# Swaps in a minibinder against an Xre-like antitoxin domain

The target was a bacterial antitoxin Xre-like helix-turn-helix domain-containing protein.

Target sequence: MTSQHVTEAEPTLNQLIQSIEDGLPISAFKKLQDSLDLPDKDLAKYVRIPKSTLALRKKRGKFSFEESERLLRLQRLFEKALDVFKSAELAKKWLKEDVRIRGYSAP

Starting minibinder sequence: QKLTRSERAQEFARKKKPELRNMFAAFKRELRQQRNSGKSKRIRRFARSDIRDDFRLVSRFFREPGDDDDEDVREIIREAERFYKRILKAIR

The two are predicted to dock like this:
């Protein structure tokens, strides 16, 4: 009976939604921040969390449903990029550019 | 690595396509299990967003500057588009 502990490597959709409904912890924000080499203000901007709100969340320890959903989606997009590019540096570069294009693409 | 862009695109599609197939099968299983729950709408919305993110990543990889006129690359992109559209329709 080997490899059974690996069954939790890929969370189910229900587990992902449950984590969003519970509210992601501040540690999830810090982890992604470290992975992307971004200061608070830049990651908060990526996930549309105002500065004053982030300060409040740091005190409370958890994010709201919508904040958690945006944070989780960004984390998963980075993980997909890591899998495709097999390079943290290329994945970070791609992700930062993707966020910029989606937010700043103009006709 | 000395593969042409077309060969790289075909190799990527060969490797990535089985991964996508497995991911979508898992999503469909989960959606069926949650059909009667109050979470069904949230799960469906999240899955659609996740699939769109995945397609965007894949499309960007194939449509790098300099690949515009390669018919083999365009064919792979068209096949990918049809595949993703079918899945998005199925989880609507």
């Amino acid at each position: 009976m080997t490899s059974q502990h690996v069954t939790e490597a890929e969370p189910t959709l229900n587990q992902l939604i449950q984590s969003i409904e519970d509210g992601l912890p501040i540690s999830a924000f810090k982890k992604l921040q470290d992975s992307l080499d971004l200061p608070d203000k830049d990651l908060a901007k990526y996930v549309r969390i105002p500065k004053s709100t982030l300060a409040l969340r740091k005190k409370r320890g958890k994010f709201s449903f919508e904040e958690s959903e945006r944070l989780l989606r960004l984390q998963r997009l980075f993980e997909k990029a890591l899998d495709v590019f097999k390079s943290a540096e290329l994945a970070k570069k791609w992700l930062k550019e993707d966020v910029r294009i989606r937010g700043y693409s103009a006709p | 690595q000395k593969l042409t862009r077309s060969e790289r695109a075909q190799e990527f599609a060969r490797k990535k396509k089985p991964e996508l197939r497995n991911m979508f099968a898992a999503f469909k299983r989960e959606l069926r299990q949650q059909r009667n729950s109050g979470k069904s709408k949230r799960i469906r919305r999240f899955a659609r967003s996740d699939i769109r993110d995945d397609f965007r990543l894949v499309s960007r990889f194939f449509r790098e500057p300099g690949d515009d006129d390669d018919e083999d690359v365009r064919e792979i992109i068209r096949e990918a588009e049809r595949f993703y559209k079918r899945i998005l329709k199925a989880i609507r």

All structures and binding outcomes described here were computed, and none was measured in an assay.

## Trial 1: K39→R, R42→Q, R45→K

Swapping K39→R, R42→Q and R45→K in the binder's second helix left the score about level with that of the parent sequence, the best design so far, which was retained. R39 preserved the lysine's hydrogen bonds to target N14 and Q18 and its salt bridge to E21. R42 had rested against target I17 and F65 and also paired with E21, whereas Q42 only grazed I17 and E21. K45 gave up the salt bridge to target E69. Those lost contacts were probably dispensable, unless R39 compensated for them.

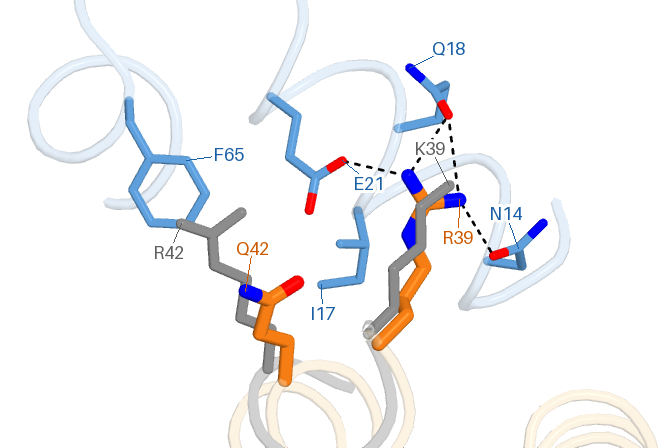
K39→R and R42→Q near target N14, I17, Q18, E21 and F65, with old side chains in gray, new ones in orange and target residues in blue. In every panel, a dashed line is a polar contact in that particular model; the discussion ignores those that don't recur across predictions.

## Trial 2: K16→R, F46→N, R60→K

The calculation strongly disfavored K16→R, F46→N and R60→K together. No reliable binding mode emerged. Binder K16 had made no lasting contact, and R60 had lain against target W94 while pairing with E97. F46 had sat among target L13, L16, I17, I20, L72, R73 and R76. A small polar amide is a poor match for that largely hydrophobic patch, so N46 was the likeliest cause, although it was not tested alone.

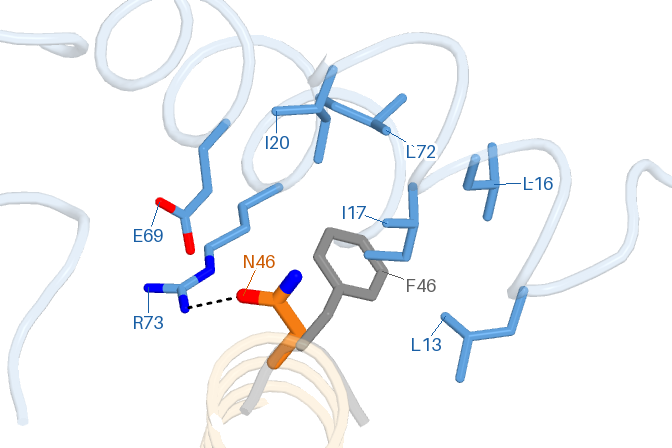
F46→N among target L13, L16, I17, I20, L72 and R73.

## Trial 3: K39→E

K39→E on its own was inferior by the score. The lysine's hydrogen bonds to target N14 and Q18 vanished, and its salt bridge to E21 gave way to two neighboring carboxylates. Binder R42 also came off target I17 and F65, and binder E30 lost its bond to the N14 backbone. Charge repulsion plausibly loosened this end of the interface.

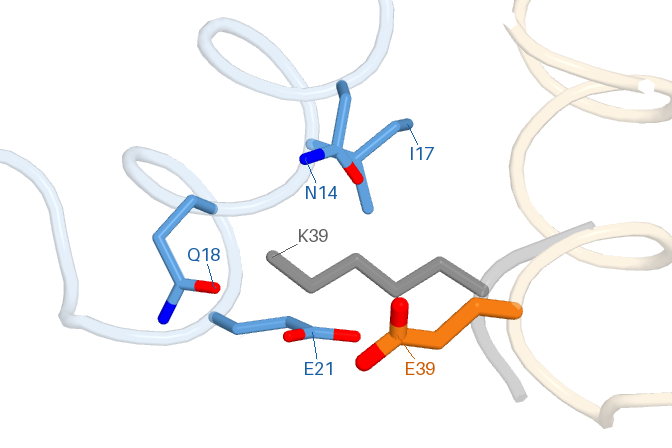
K39→E beside target N14, I17, Q18 and E21.

## Trial 4: F12→T

F12→T, in the binder's first helix, was heavily disfavored by the calculation. The complex could no longer be modelled with confidence. F12 had no steady contact with the target, so the contacts did not explain the result. The ring may have supported the binder's own fold, which a small, β-branched threonine would do poorly.

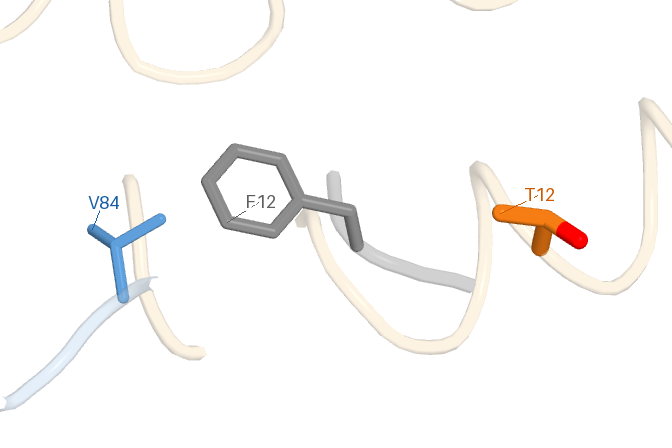
F12→T near target V84, with the variant overlaid on the parent's pose.

## Trial 5: L57→W

With L57→W, the binder was far inferior by the score. The leucine, on the second helix, had nestled against target K80, A81, V84, F85 and W94, but the tryptophan variant found no dependable placement. An indole was probably too bulky for this pocket.

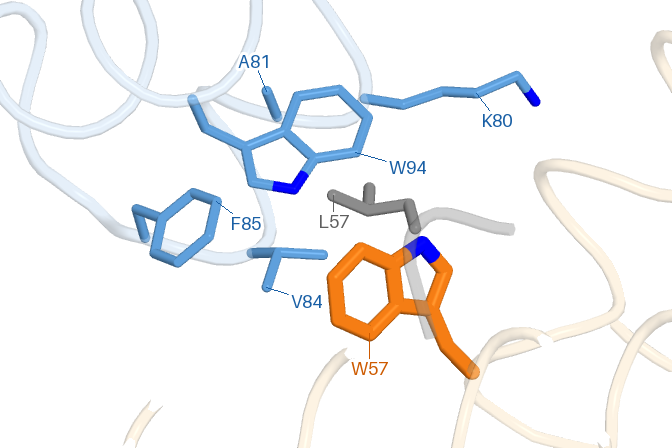
L57→W overlaid on the parent's pose, among target K80, A81, V84, F85 and W94.

## Trial 6: F27→H, Q34→V, D54→Y

The combination of F27→H, Q34→V and D54→Y was disfavored by the calculation. On the first helix, F27 had touched target L13 and Q34 had touched N14, and neither replacement held on. Y54 still leaned on target K80 but could not form the aspartate's salt bridge. Binder E30 and K39 each lost a hydrogen bond to N14, while R60 gained a salt bridge to target D98. The cost could have arisen at either helix.

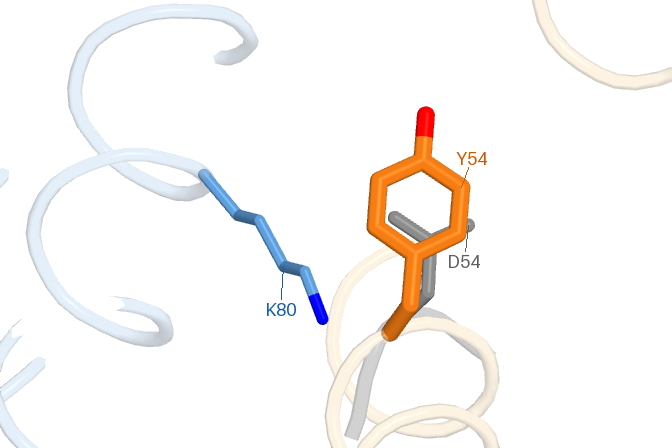
D54→Y next to target K80.

## Trial 7: R8→Q, F27→W, K39→R

R8→Q, F27→W and K39→R gave a design that was superior by the score, and it became the parent sequence. Binder position 8 made no steady target contact before or after. W27 covered target L13 as the phenylalanine had, and R39 kept the salt bridge to E21 while losing the hydrogen bonds to N14 and Q18.

Nearby, binder L31 joined the packing around L13, and E30 added a hydrogen bond to N14. Binder R42, F46 and D53 let go of target I17, R76 and L77, respectively. A snugger fit around L13 and N14 may have outweighed those losses, but no single swap could be credited.

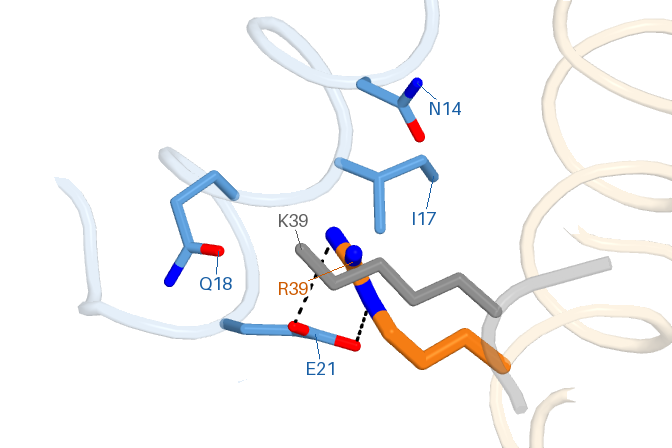
K39→R beside target N14, I17, Q18 and E21.

## Trial 8: A47→K, D54→E, R60→K

Making A47→K, D54→E and R60→K in the new parent sequence proved far inferior by the score. The model offered no trustworthy complex. Binder A47 had sat against target L13, D54 had paired with K80, and R60 now engaged W94 and D98. The swaps at 54 and 60 conserved charge, so suspicion fell mainly on forcing a long, charged lysine into the alanine's space beside L13.

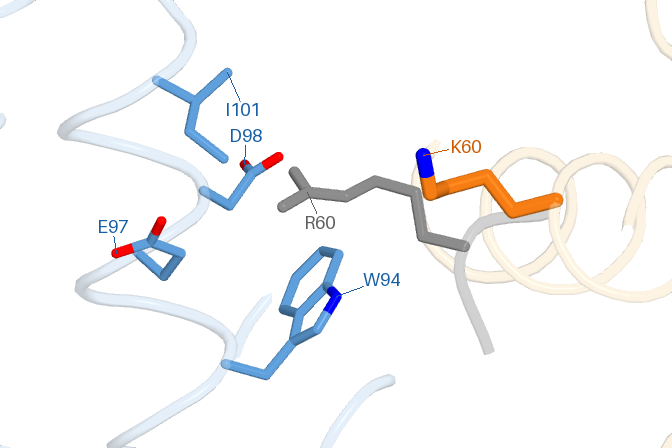
R60→K overlaid on the parent's pose, near target W94, E97, D98 and I101.

## Trial 9: R60→S

R60→S was neither favored nor disfavored by the calculation, and the parent sequence stayed. Serine still touched target W94 but lost the salt bridge to D98. That ion pair apparently contributed little, which also made R60→K a less likely explanation for trials 2 and 8.

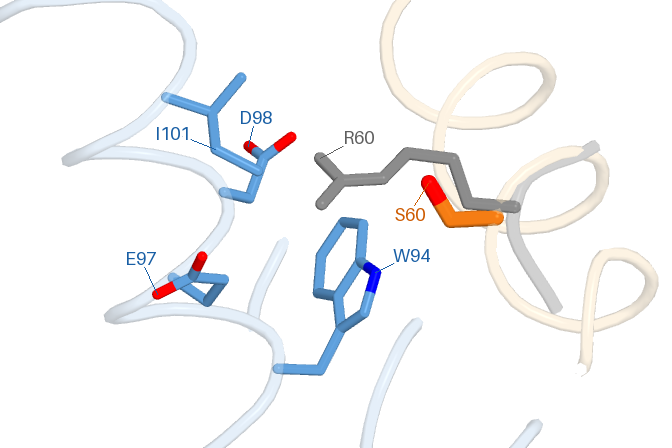
R60→S near target W94, E97, D98 and I101.

## Trial 10: L57→Q

The calculation disfavored L57→Q by a wide margin. In the parent sequence, the leucine had contacted target K80, A81, V84 and W94, whereas the variant had no well-defined position on the target. Glutamine is close to leucine in size, so the likely problem was burying a polar amide against a nonpolar surface.

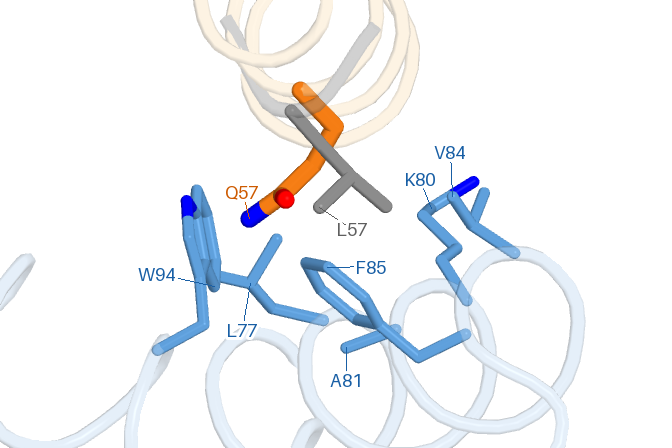
L57→Q overlaid on the parent's pose, among target L77, K80, A81, V84, F85 and W94.

## Trial 11: E30→S

E30→S, in the first helix, was markedly inferior by the score. The glutamate had lain against target T12 and L13 and hydrogen-bonded to the backbone of L13 and N14, an arrangement typical of a carboxylate capping the start of a helix. Serine, probably too short, scarcely reached these residues. Binder L31 and A47 also left L13, and I43 left I17. New bonds from binder Q33 and R39 to N14, and a contact between F12 and target V84, did not make up the difference.

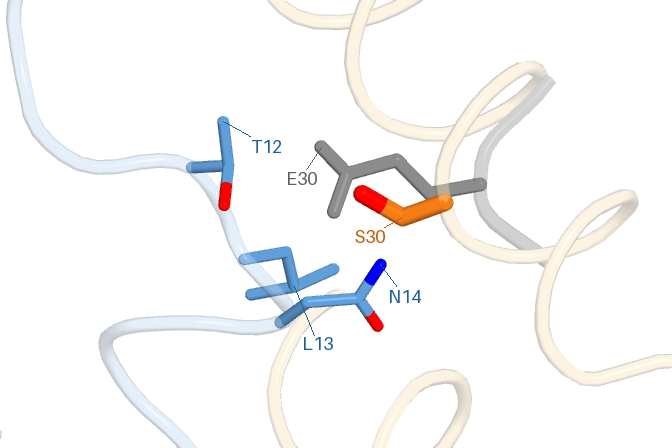
E30→S beside target T12, L13 and N14.

## Trial 12: E30→K, D50→L, R56→M

Together, E30→K, D50→L and R56→M were strongly disfavored by the calculation. The binder shifted on the target. K30 made none of the glutamate's contacts, and binder W27 and L31 came away from target L13. L50 touched target R76 and bonded to it through the backbone, but the salt bridges to R76 and K80 were gone. M56 lost the arginine's pairing with target D98 and only brushed R102. Given trial 11, losing E30 might have been enough by itself.

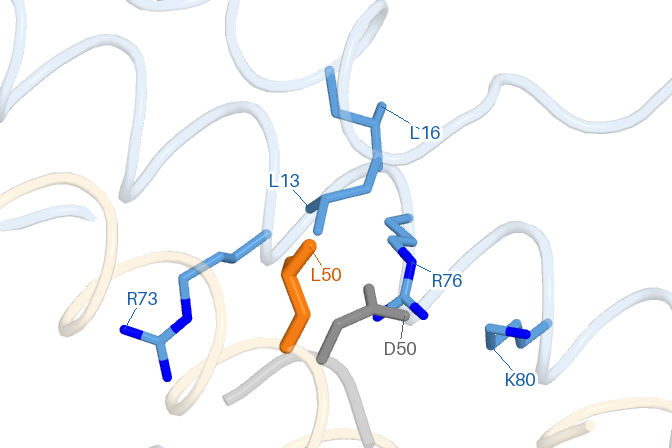
D50→L near target L13, L16, R73, R76 and K80.

## Trial 13: L57→Y

The L57→Y variant was far inferior by the score. The leucine's fit against target K80, A81, V84 and W94 gave way to an uncertain docking. Either the ring was too large or its hydroxyl was unwelcome in the pocket, and this trial could not separate the two.

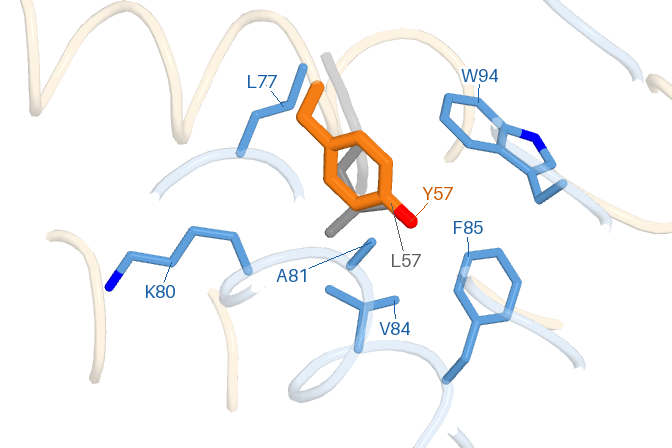
L57→Y among target L77, K80, A81, V84, F85 and W94.

## Trial 14: A80→L

A80→L, in the binder's third helix, was favored by the calculation and was carried forward into the parent sequence. Neither side chain made a steady contact with the target, so the interface offered no explanation. Leucine may have packed better within the binder and steadied the helices that faced the target.

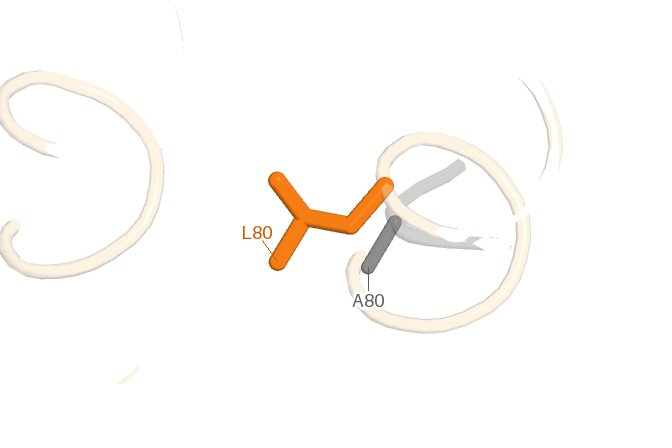
A80→L in the binder, with no target residue close enough to be drawn.

## Trial 15: S49→D

By the score, S49→D was about equivalent to the parent sequence, and it was not adopted. Serine had touched target R73, and aspartate added a salt bridge to it, but also brought a negative charge close to target E69. The attraction and repulsion may have cancelled.

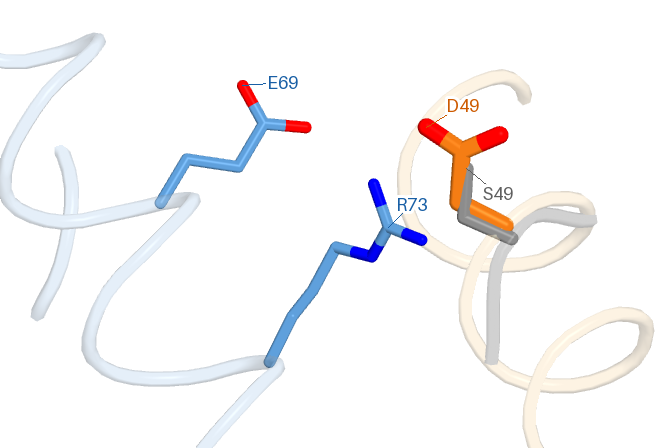
S49→D near target E69 and R73.

## Trial 16: W27→I, D50→Q, D53→G

The calculation was essentially indifferent to W27→I, D50→Q and D53→G, so the parent sequence stood. I27 maintained the contact with target L13. Q50 replaced the salt bridges to target R76 and K80 with a hydrogen bond and packing against R76, and G53 gave up the salt bridge to R73. Contacts around target L13 and N14 were also reshuffled. The acids at 50 and 53 seemed dispensable in this combination, and position 27 did not appear to require an aromatic ring.

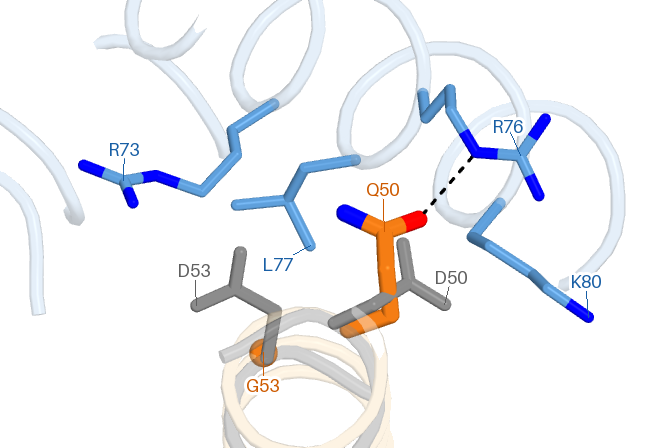
D50→Q and D53→G near target R73, R76, L77 and K80.

## Trial 17: E30→D, D53→N, D54→Q

A variant carrying E30→D, D53→N and D54→Q was inferior by the score. D30 preserved the hydrogen bonds to target L13 and N14, though it no longer reached T12. N53 lost the salt bridge to target R73 and settled against L77, while Q54 touched K80 without an ion pair. Binder Q33 and S49 gained hydrogen bonds to N14 and R73, respectively. Since trial 16 had tolerated losing D53, the shorter acid at 30 or the missing charge at 54 was the more probable cause.

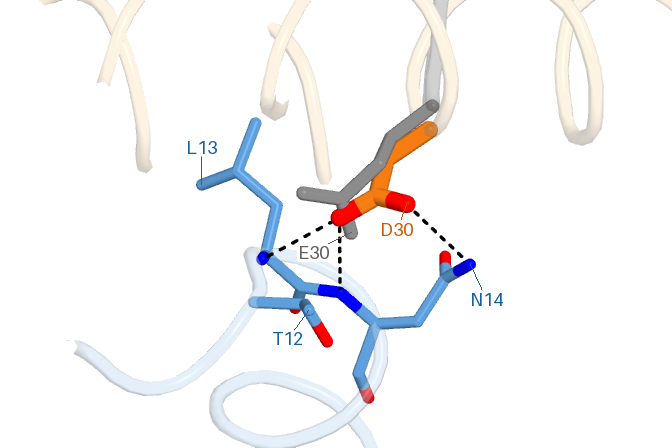
E30→D beside target T12, L13 and N14.

## Trial 18: L57→F

L57→F came out about even by the score and did not displace the parent sequence. Phenylalanine retained the contacts with target A81, V84 and W94 and traded K80 for F85. Elsewhere, binder F46 reached target E69 as R45 lost its salt bridge there. The pocket evidently had room for a plain ring, suggesting that tyrosine's hydroxyl had been the obstacle in trial 13.

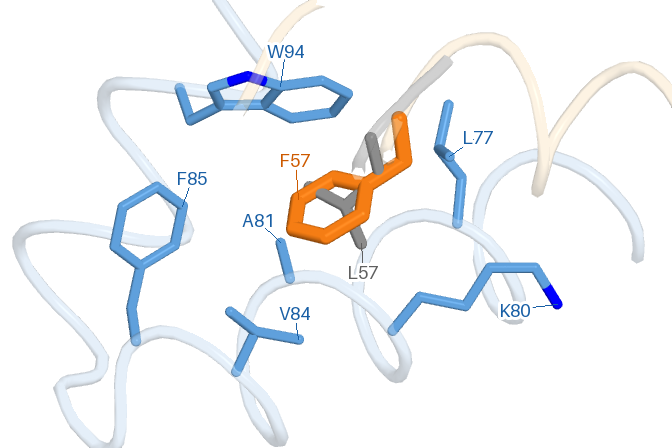
L57→F among target L77, K80, A81, V84, F85 and W94.

## The resulting design and the target's preferences

The best design came from trial 14 and carried R8→Q, F27→W, K39→R and A80→L. It was far superior to the starting minibinder by the score, and its interface was predicted with confidence.

Final sequence: QKLTRSEQAQEFARKKKPELRNMFAAWKRELRQQRNSGRSKRIRRFARSDIRDDFRLVSRFFREPGDDDDEDVREIIRELERFYKRILKAIR

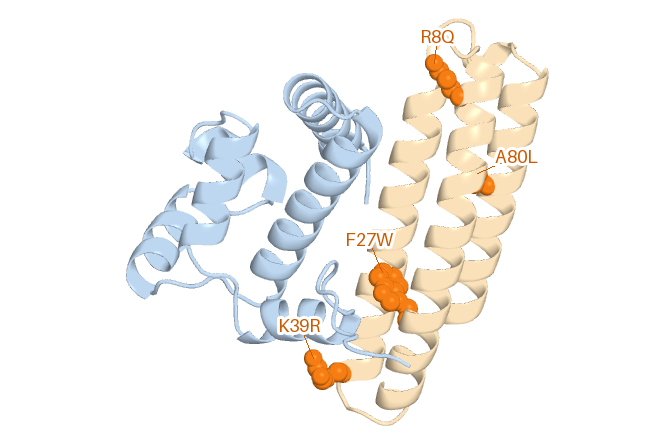
The whole final complex, with the target in pale blue, the binder in pale orange and side chains that differ from the start as orange spheres.

The predictions favored a binder that covered two hydrophobic patches. At the one formed by target A81, V84, F85 and W94, binder position 57, alongside F61, needed leucine or phenylalanine, while glutamine, tyrosine and tryptophan were residues to avoid. At the patch around target L13, L16, I17 and I20, the models supported keeping F46, a small residue at 47 and a hydrophobic one at 27, though these positions were only changed in combination.

Among polar contacts, the predictions most clearly favored glutamate at binder position 30, bonded to the backbone of target L13 and N14. Position 39 was better positive than negative opposite target E21, and D54 opposite target K80 looked worth keeping, on less direct evidence. Salt bridges from binder positions 42, 45, 49, 50, 53 and 60 seemed to matter less. The calculation also favored phenylalanine over threonine at binder position 12, which touched target V84 in the final model, and leucine over alanine at 80, both perhaps because they supported the binder's own fold.